The target is the pyrroloquinoline quinone biosynthesis peptide chaperone PqqD from Candidatus Melainabacteria bacterium.

Target sequence: MADGLENIVKESVLQMAHGVRLKDDEERQCKLLLMPECIVKLNHSASEVLELVDGNRTIEMIYSELAVRYEDDTLHRDLAEFLMDALSRGWIELKQ

Starting nanobody, numbered sequentially along the chain: QVQLVESGGGLVQAGGSLRLSCAASGRTFGIIVMAWFRQAPGKEREFVAAVSRGGSTSYADSVKGRFTISRDNAKNTVFLQMNSLKPEDTAVYYCAAEVEERYGPFGYIDLYWGQGTQVTVSS

The two are predicted to dock like this:
């Protein structure tokens, strides 16, 4: 079940798409993902992932960072699904 | 996808009452919160009231005791009963919904807005 597209995305550096920002919502103690036409409210872990999408990290680097932080390697599939969802929704993009 | 349609706005004298309705359609089973916001000319949109799926409510200090939010789960409709209206309540009132779109460890909620309904309170 190896997917060639997933392997290509895994080696690519990720960055936030143009016009997409994270902002603290002080009233709700959470982060909002702001886009020109919509707002998304992220849970803590989702916001941590997107904070690592800085134009300098590949998916592998993000996986490695989170695996160390949580001491839990069972989240790799959930992370991959989230990042692919974020790509499909245009929140993030492949650099280059 | 959720669509929100507001109704019930209009012109009313100070001290009067209005009842706003907001009907949700589409993928409504994911709605966890419905809320009202308002925006007066030249001001930022501000929170008015919210009701959760479980029935918990919250209100801005400026409307507590005068406004009541309620919902009809069977019709996916939320209401805002506005009593003792004041000129400073004049605004476009927007319905909003929080829809849980992704479950699990990396979760997120989409925020949907209606087009708004004008409420004008005359002296």
């Amino acid at each position: 079940m190896a997917d060639g597209l997933e392997n290509i995305v895994k080696e690519s550096v990720l960055q936030m798409a143009h016009g997409v920002r994270l902002k603290d919502d002080e009233e709700r103690q959470c982060k909002l993902l702001l886009m020109p036409e919509c707002i998304v409210k992220l849970n803590h872990s989702a916001s941590e992932v997107l904070e690592l999408v800085d134009g300098n990290r590949t998916i592998e680097m993000i996986y490695s960072e989170l695996a160390v932080r949580y001491e839990d390697d069972t989240l790799h599939r959930d992370l991959a699904e989230f990042l692919m969802d974020a790509l499909s929704r245009g929140w993030i993009e492949l650099k280059q | 996808q959720v669509q929100l349609v507001e109704s019930g706005g209009g012109l009313v004298q100070a001290g009067g009452s209005l009842r706003l309705s907001c009907a949700a359609s589409g993928r409504t089973f994911g709605i966890i919160v419905m809320a009202w916001f308002r925006q007066a000319p030249g001001k930022e949109r501000e929170f008015v009231a919210a009701v959760s799926r479980g029935g918990s409510t919250s209100y801005a200090d400026s409307v507590k005791g005068r406004f009541t939010i309620s919902r009809d789960n069977a019709k996916n409709t939320v209401f805002l009963q506005m009593n003792s209206l004041k000129p400073e309540d004049t605004a476009v009132y927007y319905c909003a919904a929080e829809v849980e779109e992704r479950y699990g460890p990396f979760g997120y909620i989409d925020l949907y807005w209606g087009q708004g309904t004008q409420v004008t309170v005359s002296s």

All structures and binding effects here come from computation, not from measurement.

## Trial 1: P105

P105->G, in the binder's CDR3 loop, increases predicted affinity. Glycine keeps the backbone hydrogen bond to target N43 but gives up proline's packing on target L75 and D78. Binder Y103 now rests against target E81 and F82, while binder L111 loses its contacts with target I39. A more flexible loop may settle better on the target helix. This variant becomes the parent.

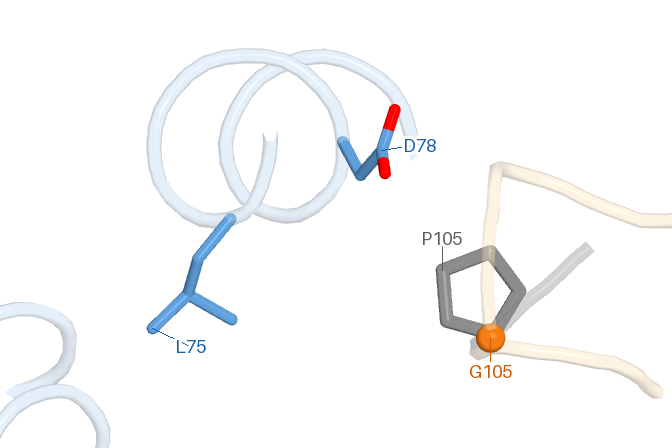
P105->G near target L75 and D78, with the old side chain gray, the new one orange and target residues blue. Only one of the repeated predictions is pictured each time, with dashes for its possible hydrogen bonds; some don't hold up in repeat predictions, and the text doesn't count them.

## Trial 2: G107 and D110

With G107->S and D110->I, both in CDR3, computed binding goes up. Serine retains the backbone bonds to target N43 and adds one from its hydroxyl. Isoleucine trades a salt bridge with target R89 for nonpolar contact with target V40 and W91. Either could account for the gain, and both are carried forward.

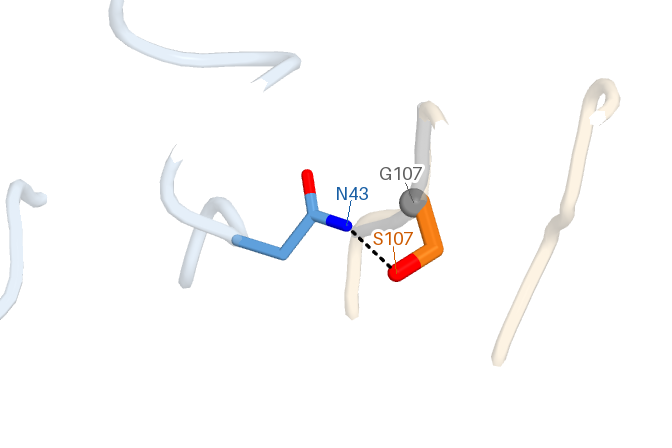
G107->S beside target N43.

## Trial 3: G104 and Y108

The CDR3 pair G104->Y and Y108->Q is predicted to bind far worse. In the parent, G104 only grazes target D78, while Y108 lies against target V40, L42, F82, R89 and W91 and hydrogen bonds to D85 and R89. The variant cannot be placed reliably, so crowding at 104 and loss of the ring at 108 are only possible causes.

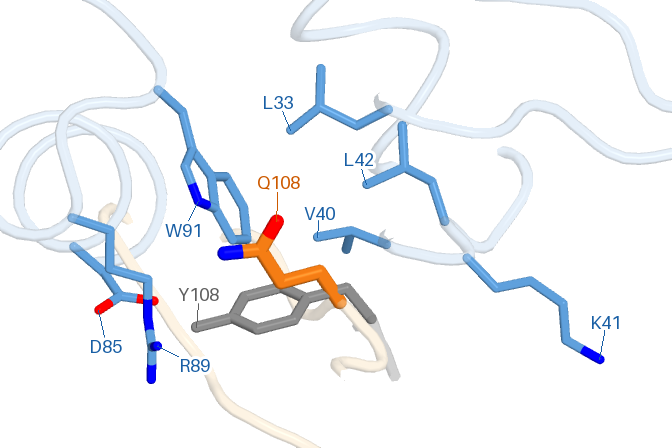
Y108->Q overlaid on the parent's pose, with target L33, V40, K41, L42, D85, R89 and W91.

## Trial 4: Y103 and G104

Predicted affinity decreases with Y103->Q and G104->D in CDR3. The tyrosine covers target E81, F82 and D85 and hydrogen bonds to D85, whereas glutamine finds no lasting partner. The aspartate sits near acidic target D78 and E81. Lost packing and charge repulsion may both contribute, and the parent stays.

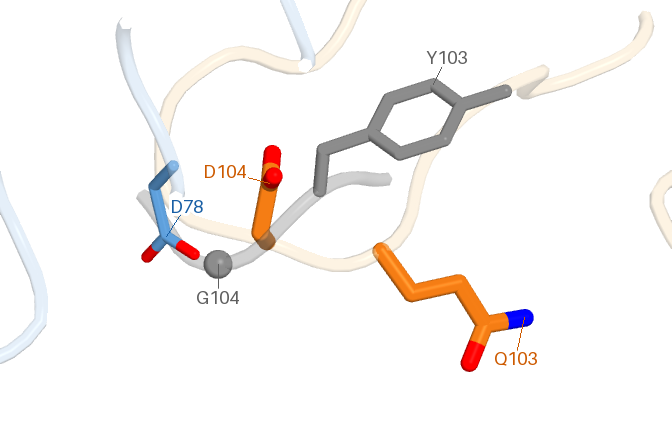
Y103->Q and G104->D near target D78, with the parent overlaid on the new pose.

## Trial 5: E101

E101->Y, in CDR3, is predicted to be helpful. Glutamate hardly reaches target R89, but tyrosine lies against it, plausibly because an aromatic ring suits arginine's flat charged group. Binder I110 loses its contact with target W91. The substitution joins the parent.

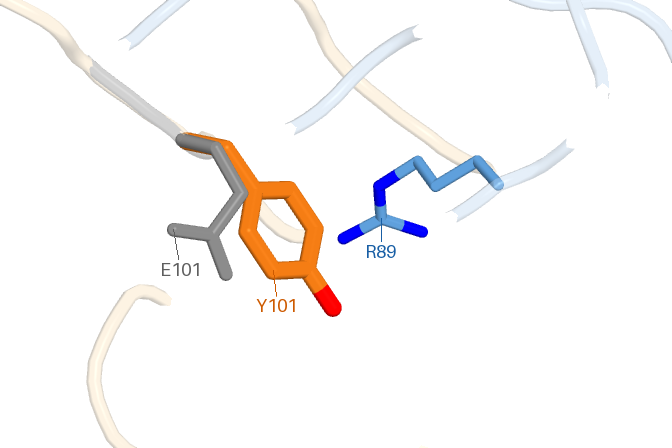
E101->Y beside target R89.

## Trial 6: F106

Computed binding goes down sharply with F106->K in CDR3. Phenylalanine fills a largely nonpolar pocket formed by target helix residues S45, A46, V49, L75, D78, L79 and F82. No dependable pose emerges for lysine, but the cost of burying a charge there is a likely explanation. The parent keeps F106.

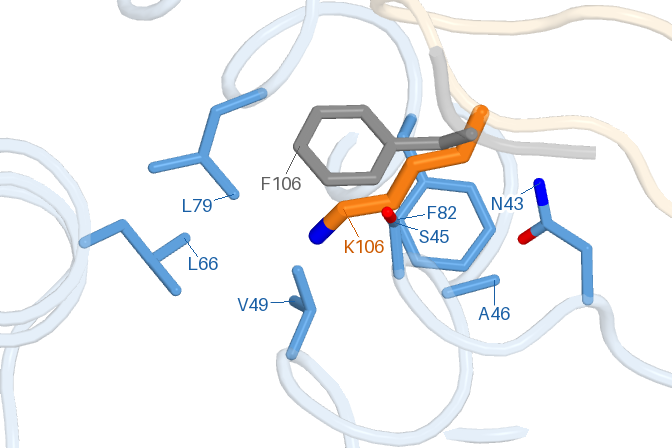
F106->K overlaid on the parent's pose, with target N43, S45, A46, V49, L66, L79 and F82.

## Trial 7: F106

F106->L is predicted to be harmless. Leucine still touches target S45, A46, V49 and F82, though it falls short of L75, D78 and L79. A sizeable hydrophobic side chain appears sufficient, even without a ring. With no gain, the parent is unchanged.

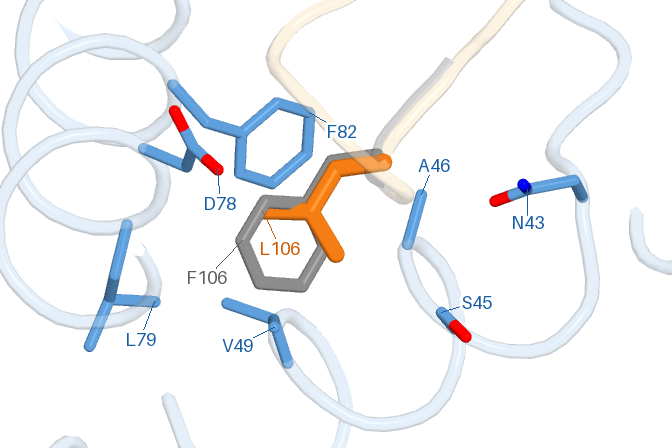
F106->L among target N43, S45, A46, V49, D78, L79 and F82.

## Trial 8: Y103

Y103->R leaves predicted affinity about level. Arginine preserves the packing on target E81 and F82 and replaces the hydrogen bond to target D85 with a salt bridge. Binder E98 also pairs with target K41, and binder I110 meets target R89. A positive charge suits this acidic surface, yet the new contacts bring no clear benefit, so Y103 stays.

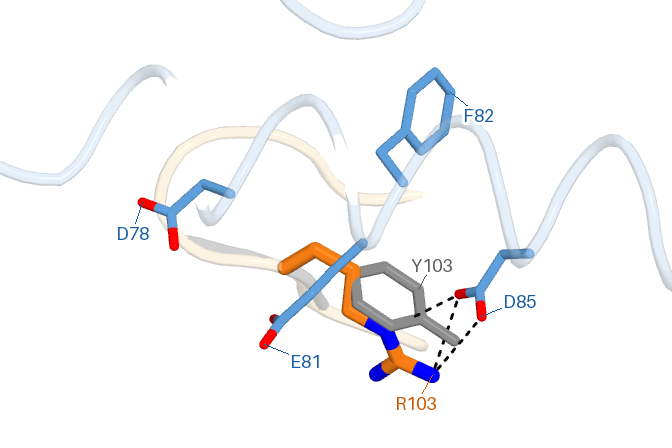
Y103->R with target D78, E81, F82 and D85.

## Trial 9: G104 and I109

Together, G104->H and I109->L in CDR3 are predicted to be very harmful. Histidine presses against target D78 and hydrogen bonds to it, and leucine keeps isoleucine's backbone bond and packing with target K41. Binder F106 loses touch with target L75. These contacts do not explain so large a drop. Neither substitution is kept.

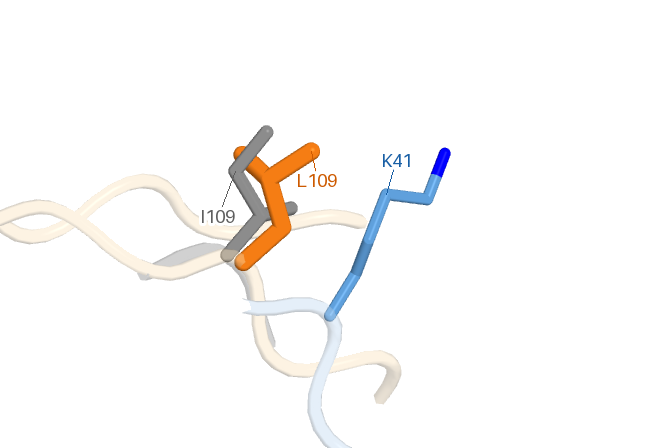
I109->L beside target K41.

## Trial 10: Y103

With Y103->H, computed binding holds steady. Histidine reproduces tyrosine's contacts with target E81, F82 and D85, including the hydrogen bond to D85. A smaller polar ring seems able to do the same job. The parent retains tyrosine.

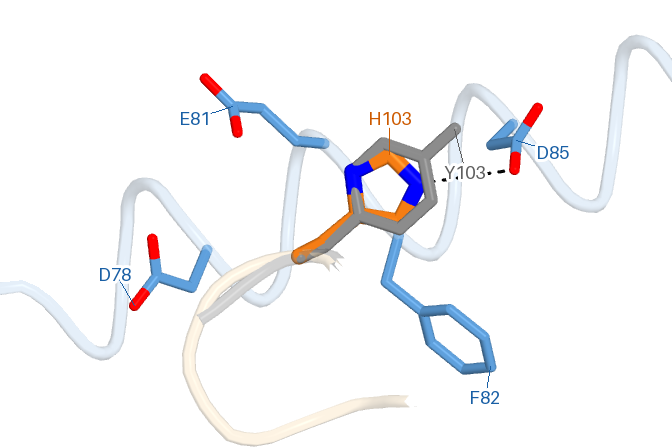
Y103->H with target D78, E81, F82 and D85.

## Trial 11: G104 and S107

G104->R with S107->N greatly decreases predicted affinity. Arginine leans on target D78, which glycine scarcely reaches. Asparagine keeps the backbone bonds to target N43 but exchanges serine's side-chain hydrogen bond for simple packing. That loss or the added bulk at 104 could be responsible, and the pair is dropped.

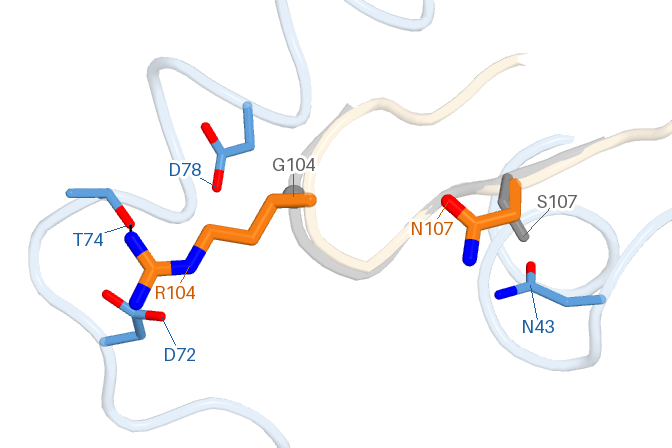
S107->N and G104->R with target N43, D72, T74 and D78.

## Trial 12: Y101 and Y108

The variant carrying Y101->N and Y108->W is predicted to bind worse. Asparagine hydrogen bonds to target R89 in place of the ring's packing. Tryptophan covers much the same patch as binder Y108, without the hydrogen bonds to target D85 and R89. Losing the ring gained in trial 5 may matter, but the two effects cannot be separated. Both tyrosines stay.

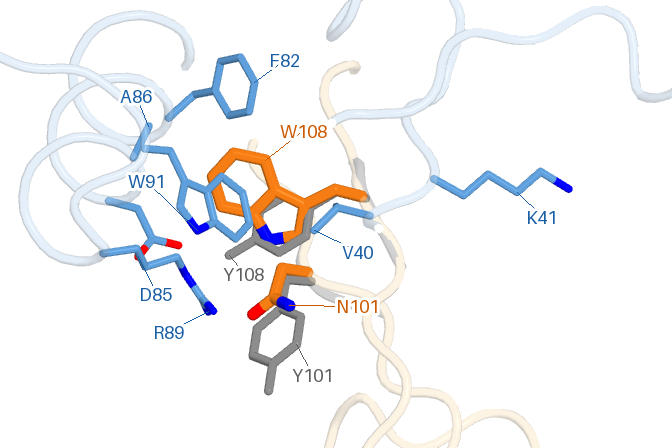
Y108->W and Y101->N with target V40, K41, F82, D85, A86, R89 and W91.

## Trial 13: F106 and Y108

Computed binding goes down steeply with F106->V and Y108->M. The parent's rings occupy the pocket around target V49 and the patch around target W91, and the variant's placement is too uncertain to assign contacts. Both replacements are hydrophobic, so shrinking the two side chains at once may leave too little packing. The parent stands.

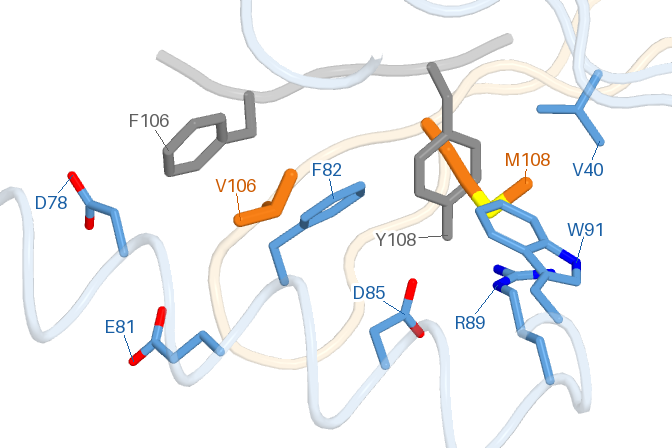
F106->V and Y108->M overlaid on the parent's pose, with target V40, D78, E81, F82, D85, R89 and W91.

## Trial 14: Y108

Y108->E is predicted to be harmful. Glutamate forms a salt bridge with target R89 and still touches W91, but it loses target V40, L42 and F82 and brings negative charge near D85. New contacts from binder E98 and I110 apparently do not offset the lost hydrophobic cover and likely repulsion. The substitution is discarded.

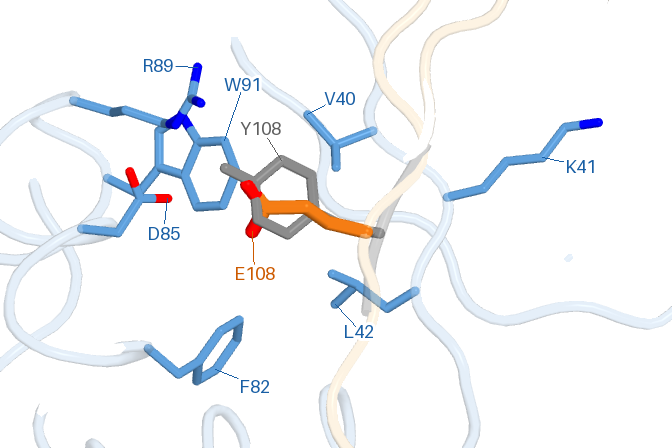
Y108->E among target V40, K41, L42, F82, D85, R89 and W91.

## Trial 15: I110

Predicted affinity barely moves with I110->L. Both side chains rest on target V40, as might be expected from their similar size and chemistry. Isoleucine remains in the parent.

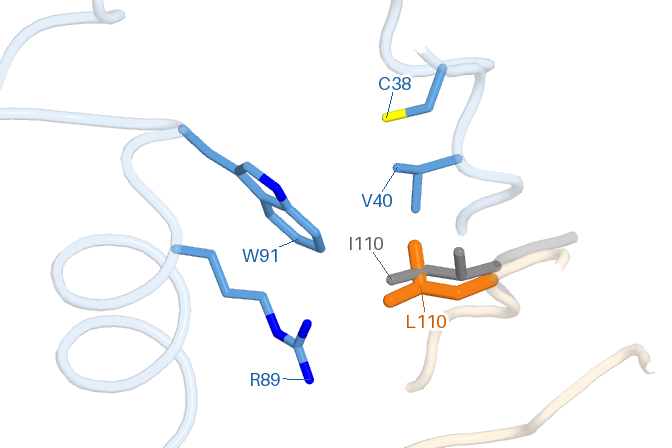
I110->L with target C38, V40, R89 and W91.

## Trial 16: Y103

The Y103->W variant is predicted to bind about as well as the parent. Tryptophan spans target E81, F82 and D85 without the hydrogen bond to D85. Taken with arginine and histidine, this suggests that covering the helix matters more than any particular polar bond. It is not adopted.

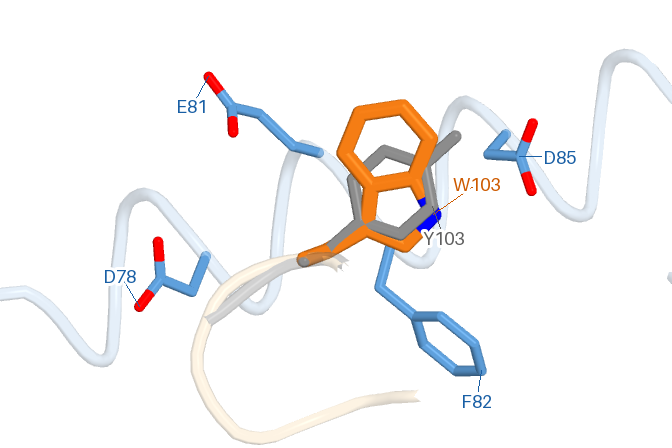
Y103->W with target D78, E81, F82 and D85.

## Trial 17: I109

I109->R makes little difference to computed binding. Side-chain packing on target K41 disappears, but the backbone hydrogen bond survives, and binder E98 gains a salt bridge with that lysine. The position probably works mainly through backbone pairing with the target strand. The parent keeps I109.

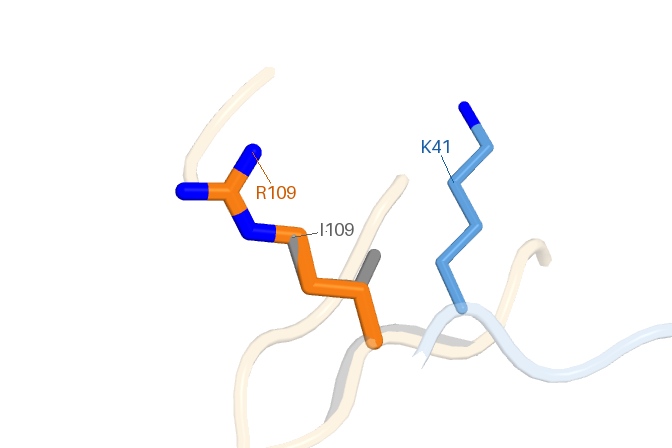
I109->R beside target K41.

## Trial 18: Y108

Y108->I is predicted to be harmless. Isoleucine holds on to target V40, L42, F82 and W91 while giving up the contacts with D85 and R89. Hydrophobic cover looks like the main requirement, although new contacts may compensate: binder E98, G105 and I110 reach target K41, S45 and W91, respectively. The parent is unchanged.

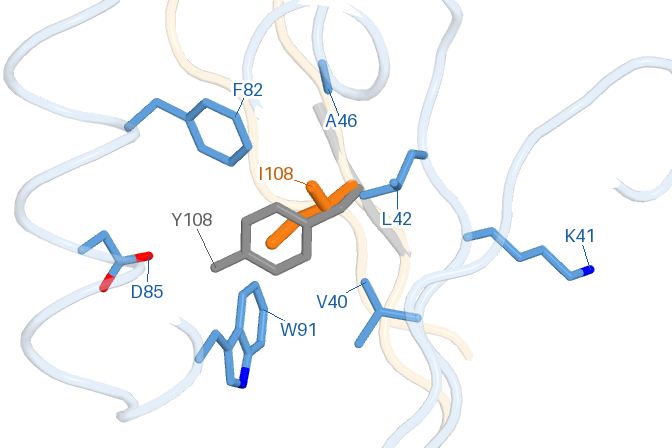
Y108->I among target V40, K41, L42, A46, F82, D85 and W91.

## Trial 19: G104

G104->V causes a large decrease in predicted affinity. Valine makes fuller contact with target D78, but binder Y103 loses target F82. The loop may need glycine's small size or backbone freedom here, which would also fit the drop in every paired trial that replaces it. Glycine stays.

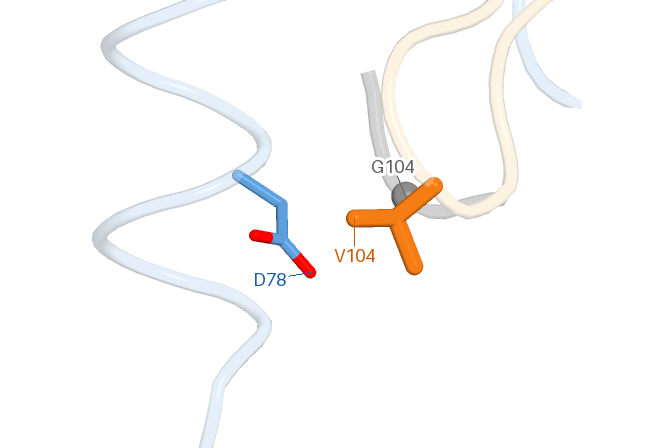
G104->V beside target D78.

## Final design

The best design carries E101->Y, P105->G, G107->S and D110->I. It is predicted to bind far better than the starting nanobody, with moderate confidence in the modelled interface.

Final sequence: QVQLVESGGGLVQAGGSLRLSCAASGRTFGIIVMAWFRQAPGKEREFVAAVSRGGSTSYADSVKGRFTISRDNAKNTVFLQMNSLKPEDTAVYYCAAEVEYRYGGFSYIILYWGQGTQVTVSS

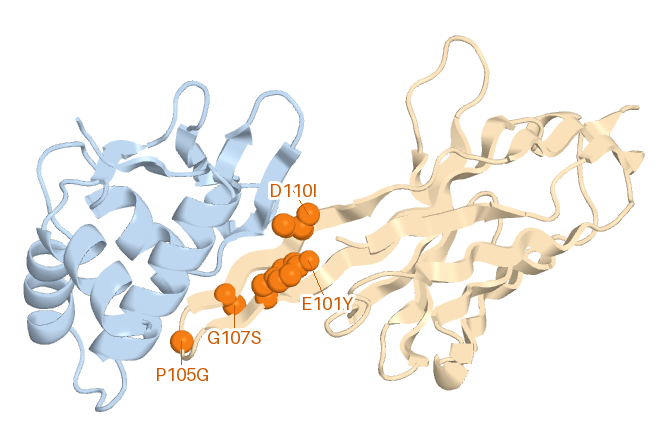
The final complex, with the target pale blue, the binder pale orange and side chains that differ from the start as orange spheres.

## What the predictions favor

CDR3 carries the interface, and the predictions favor substantial hydrophobic side chains at its center. Binder position 106 takes phenylalanine or leucine in the pocket between target helices, and 108 takes tyrosine or isoleucine over target V40, L42, F82 and W91. Binder 103 suits a ring or long side chain that covers target E81 and F82, and 101 suits tyrosine against target R89.

Binder 107 and 109 pair through their backbones with target N43 and K41, and 109 accepts isoleucine or arginine. Serine at 107 and isoleucine at 110 are favored as a pair, with leucine an equal alternative at 110. Glycine is preferred at 104, and over proline at 105.

The predictions argue against replacing G104, placing lysine at 106 or glutamate at 108, and shrinking 106 and 108 together to valine and methionine.